The target is 2-amino-4-hydroxy-6-hydroxymethyldihydropteridine pyrophosphokinase from a Myxococcales bacterium.

Target sequence: MSYAWFSLGGNVGDVAETFARARRDLRELADSPMRLSGLFASEPVGGPSQAPFLNQVVGFRPRYSPLATLRGLWHIERDHGRDRAAEARWGPRPLDIDILIWPDTVLFDPQLTLPHPRLAQRRFVLVPLVSVDPELPVPGLGRSVSALLADCKDPHWVKALPA

Starting minibinder: VKPTRRQLRRAVRIIERAVARGRAEGADPILARFFLNNREIIARQLVELGLSPEQIARFLGDLLDPRRAPR

All structures and binding effects here are computed, and only experiments could confirm them.

## Positions 59 and 71

Does changing the binder's F to P at position 59 and R to F at position 71 cost us any binding? No, predicted binding improves.

F59 lies against the target's F108, D109 and P110, whereas proline only grazes F108. At the binder's tip, R71 makes glancing contacts, but F71 settles against target V45 and hydrogen-bonds to R122 through its backbone. A new hydrophobic anchor may outweigh the loss at 59. Both edits enter the baseline.

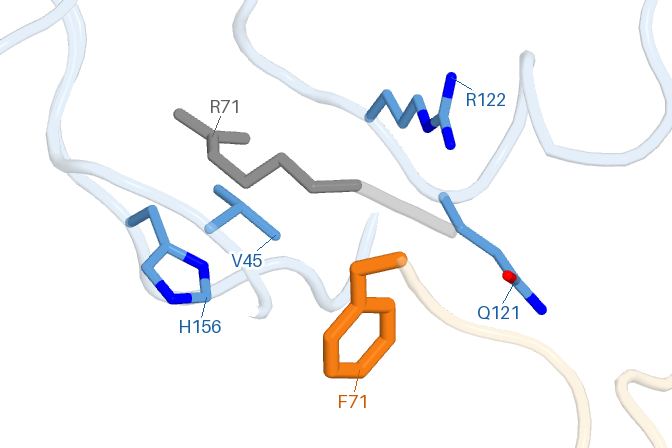
R to F at 71 near target V45, Q121, R122 and H156, with the old side chain gray, the new one orange and target residues blue. These views use one predicted model apiece and draw its polar contacts as dashes; only those that persist from model to model count as bonds in the text.

## Positions 35 and 71

Consider F to Y at position 35 with F to I at position 71. Do they raise, lower or preserve binding? They lower it sharply in the prediction.

Y35 still meets target F108, but brings a hydroxyl to a greasy contact. I71 keeps the backbone bond to target R122 and loses V45, perhaps for lack of reach. Either edit could be responsible.

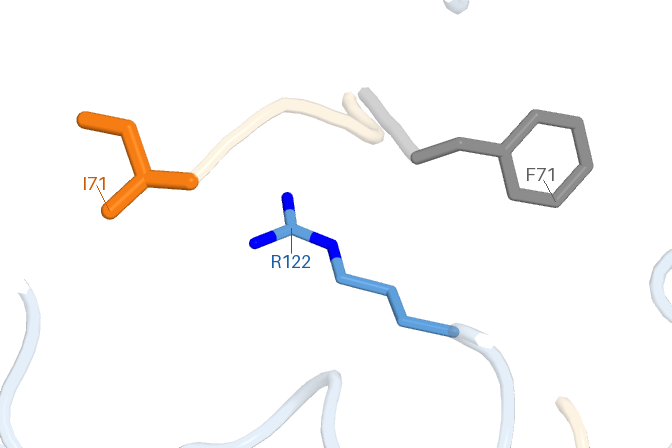
F to I at 71 beside target R122.

## Positions 49 and 69

Are L to W at position 49 and A to Y at position 69 harmful or helpful? Very harmful, the modelling suggests.

Both old residues only skim the target. W49 now spreads over its L107, F108 and D109, and Y69 leans on its R118. These added contacts don't explain the decline.

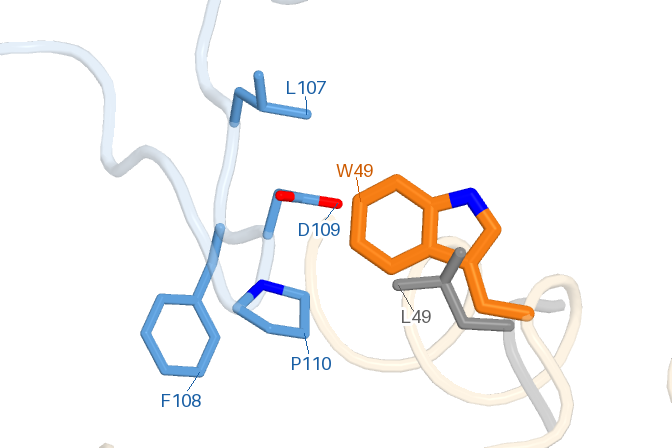
L to W at 49 with target L107, F108, D109 and P110.

## Positions 45 and 71

How do Q to M at position 45 and F to R at position 71 rate for affinity? Strongly negative, by prediction.

No reliable bound arrangement emerges. The binder's Q45 hydrogen-bonds to the target backbone at V106 and F108, which methionine's side chain cannot replicate. Restoring arginine also removes the ring that touches target V45, so both losses may matter.

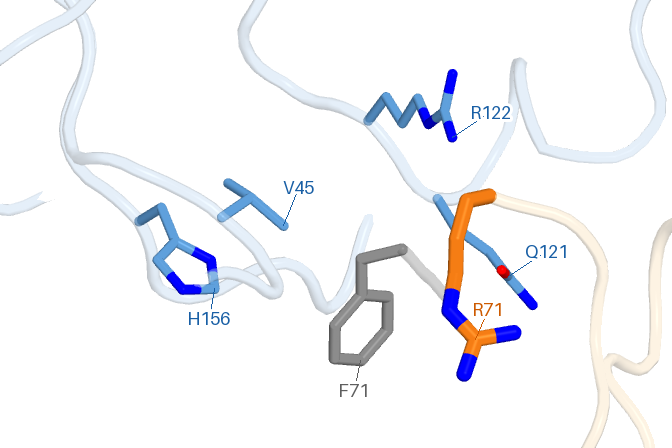
F to R at 71, laid onto the baseline pose near target V45, Q121, R122 and H156.

## Positions 35 and 49

After F to R at position 35 and L to V at position 49, does the binder attach better? No, it is predicted to attach far less well.

The model cannot place it with confidence. Arginine puts a charge where F35 meets the target's F108 ring, a likelier problem than shortening L49, which only brushes target D109 and P110.

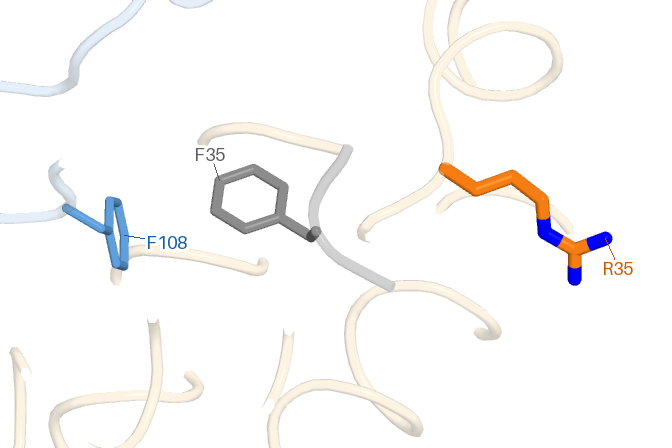
F to R at 35, laid onto the baseline pose beside target F108.

## Positions 42 and 49

Do I to S at position 42 and L to F at position 49 cost us anything? Yes, a great deal of predicted binding.

The binding pose becomes uncertain. I42 covers the target's V106 and F108, and polar serine may suit that oily surface poorly. The bulkier F49 could also contribute.

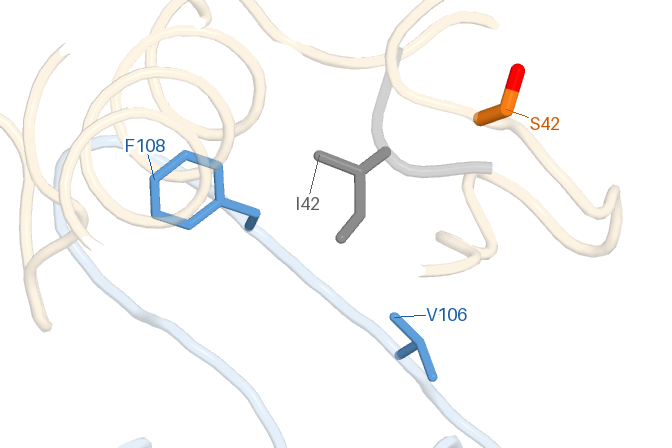
I to S at 42, laid onto the baseline pose by target V106 and F108.

## Positions 34 and 60

Take F to Q at position 34 with L to M at position 60. Does binding rise, fall or hold? Computed binding falls steeply.

No convincing complex forms in the model. F34 nestles among the target's V106, P115, G140 and L141, a largely nonpolar patch that would plausibly offer glutamine's amide little. The edit to L60, which touches target F108, is chemically milder.

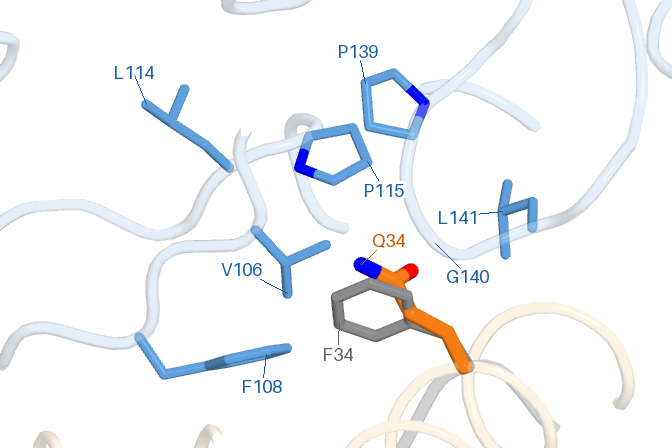
F to Q at 34 among target V106, F108, P115, G140 and L141.

## Positions 31 and 45

Do L to V at position 31 and Q to R at position 45 help or harm? They are expected to do considerable harm.

The binder's placement is left in doubt. Valine may be too short to reach target P117 as L31 does. Arginine's side chain only donates hydrogen bonds, while Q45 can both donate to and accept from the target backbone.

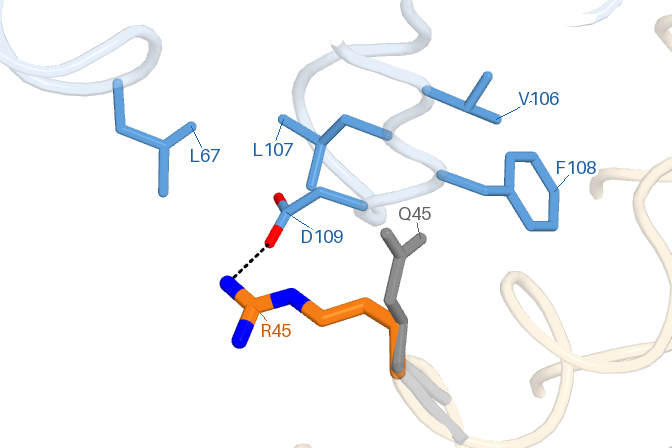
Q to R at 45 near target V106, L107, F108 and D109.

## Positions 35 and 38

Are F to M at position 35 and N to A at position 38 positive, negative or null for affinity? Heavily negative, as modelled.

This candidate has no dependable pose. Methionine gives up the ring contact with target F108, and alanine lacks the amide that bonds N38 to the backbone of target G140. Their effects can't be separated.

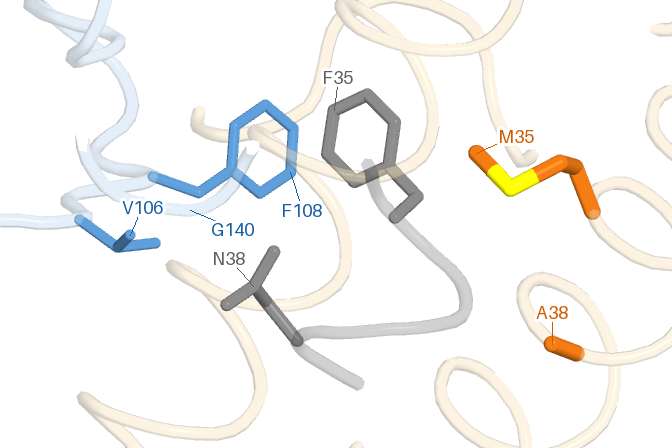
N to A at 38 and F to M at 35, laid onto the baseline pose near target V106, F108 and G140.

## Positions 49 and 70

Does the binder hold on better with L to F at position 49 and P to K at position 70? No, its predicted grip is much weaker.

F49 makes fuller contact with target P110 than leucine does. K70 forms a backbone bond to target R122, where proline has no lasting partner. The contacts don't account for the loss, though removing proline may loosen the binder's tail.

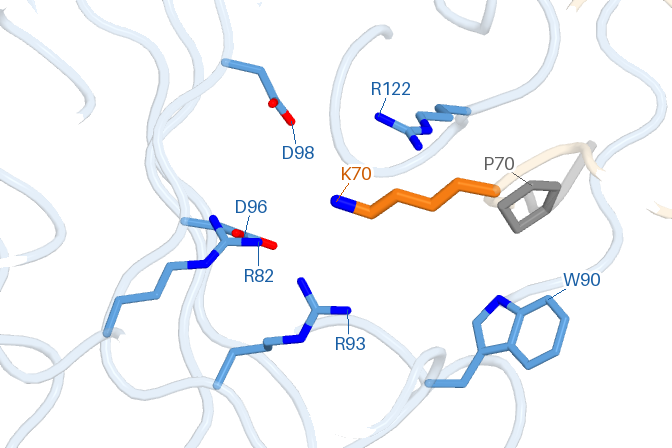
P to K at 70 with target R82, W90, R93, D96, D98 and R122.

## Positions 22 and 69

Is there a cost to G to A at position 22 and A to R at position 69? No, predicted binding holds about level.

Position 22, in the binder's first helix, has no steady target contact either way. Position 69 swaps a light touch on target R118 for one on R89. Both seem peripheral here, and neither edit is kept.

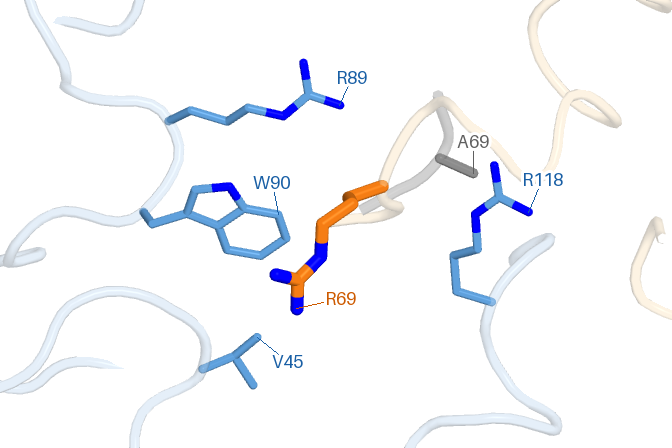
A to R at 69 near target V45, R89, W90 and R118.

## Positions 41 and 46

Consider I to Y at position 41 with L to Y at position 46. What happens to binding? The prediction drops substantially.

I41 skims target V106 and L46 rests against target F108. With the tyrosines, no trustworthy pose appears, perhaps because their bulk crowds the binder's second helix against this stretch of the target.

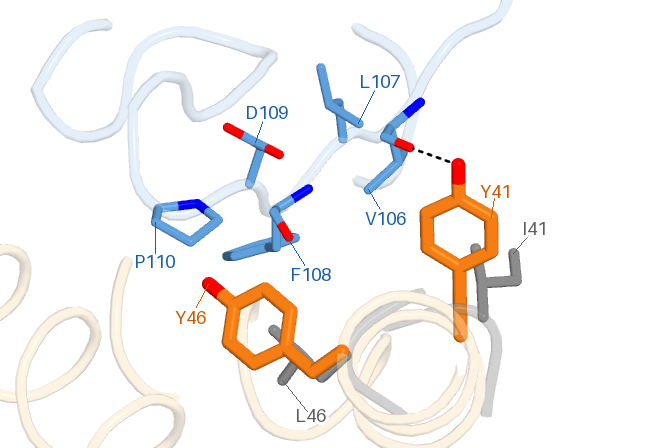
I to Y at 41 and L to Y at 46 along target V106 through P110.

## Positions 30 and 49

Are I to Y at position 30 and L to R at position 49 helpful or harmful? Harmful, according to the prediction.

Y30 keeps target A120, trades L141 for L148 and hydrogen-bonds to D151. R49 forms a salt bridge with target D109, while the binder's F34 loses target G140. The new polar links may not repay the disturbed hydrophobic fit.

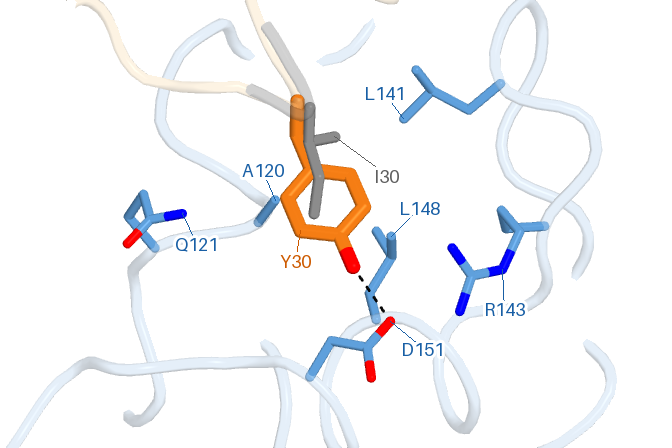
I to Y at 30 near target A120, L141, L148 and D151.

## Positions 45 and 46

How should we rate Q to R at position 45 with L to Y at position 46? Very negative for computed affinity.

R45 only grazes target F108 and D109, and glutamine's backbone bonds are gone. Y46 touches F108 and now D109, but the binder's N38 loses its bond to target G140. Extra ring contact apparently cannot replace those hydrogen bonds.

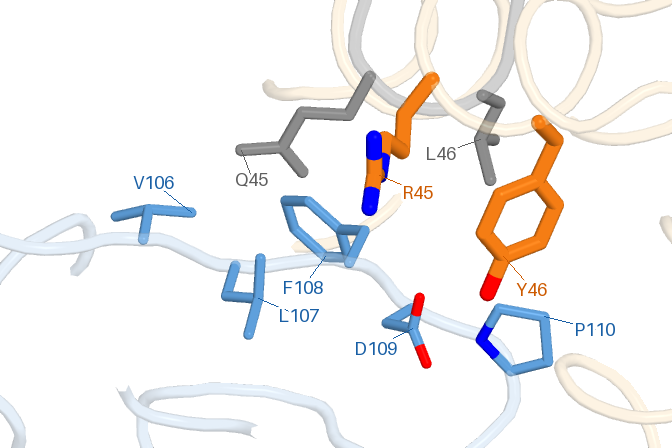
Q to R at 45 and L to Y at 46 along target V106 through P110.

## Positions 42 and 59

After I to A at position 42 and P to F at position 59, does the binder attach better? Yes, it is predicted to.

The restored F59 covers target F108, D109 and P110 again. A42 lets go of target V106 but keeps F108, which the binder's F34, N38 and I41 now also contact as L60 slips away. Alanine, small but nonpolar, may let the helix settle around that ring, though neither edit is tested alone. Both join the baseline.

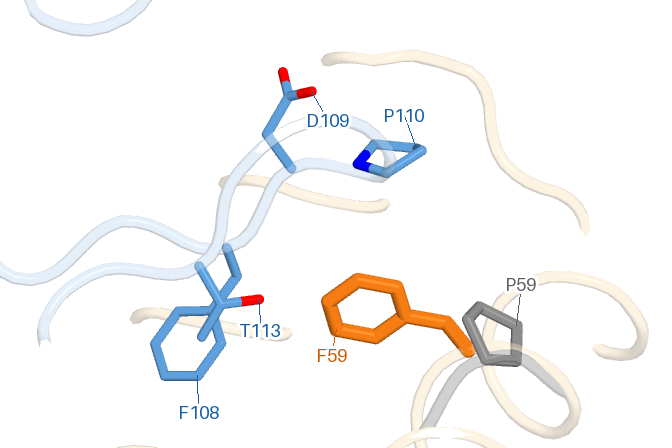
P to F at 59 with target F108, D109, P110 and T113.

## Positions 31 and 51

Do L to W at position 31 and L to Y at position 51 cost us binding? Yes, the predicted loss is large.

W31 keeps leucine's contact with target P117, bonds to its backbone and reaches H116. Y51 touches target P110 as leucine does, but the binder's F59 loses that contact. Crowding is possible, though the contacts don't clearly explain so big a drop.

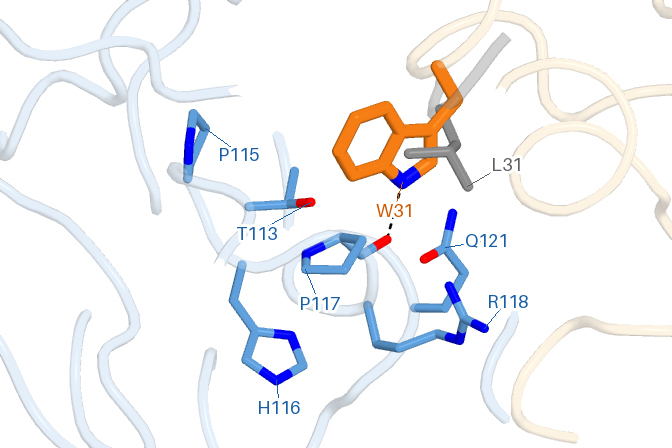
L to W at 31 near target P115, H116, P117 and R118.

## What this target wants

The best design carries I to A at position 42 and R to F at position 71, with F59 restored. It has a confidently modelled interface and far better predicted binding than the start.

Final sequence: VKPTRRQLRRAVRIIERAVARGRAEGADPILARFFLNNREIAARQLVELGLSPEQIARFLGDLLDPRRAPF

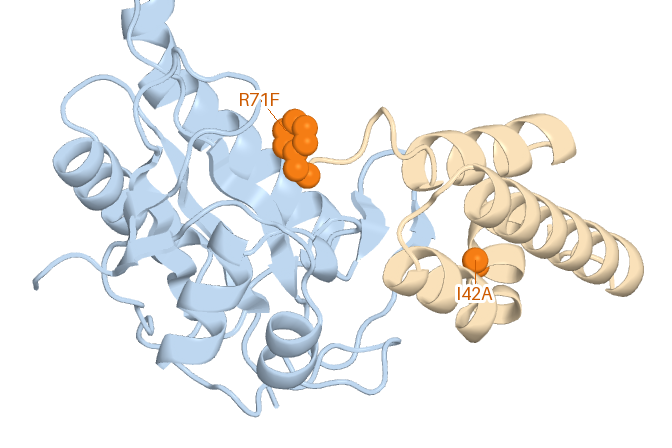
The final complex, with the target pale blue, the binder pale orange and side chains that differ from the start as orange spheres.

The predictions favor a close, mostly nonpolar fit around the target's F108, supplied by binder F34, F35, I41, A42, L46 and F59. Binder I30 and L31 add aliphatic contacts at target L141 and P117. They also favor amides at binder positions 38 and 45, bonding to the target backbone at G140, V106 and F108, and an aromatic ring at 71 against target V45 and H156.

They disfavor candidates with polar or charged replacements at binder positions 34, 35 and 42, larger rings at 30, 31, 41 and 46, or any tested replacement of Q45 or L49. Since edits come in pairs, these warnings about single positions remain inferences. Extra contacts alone do not promise better predicted binding.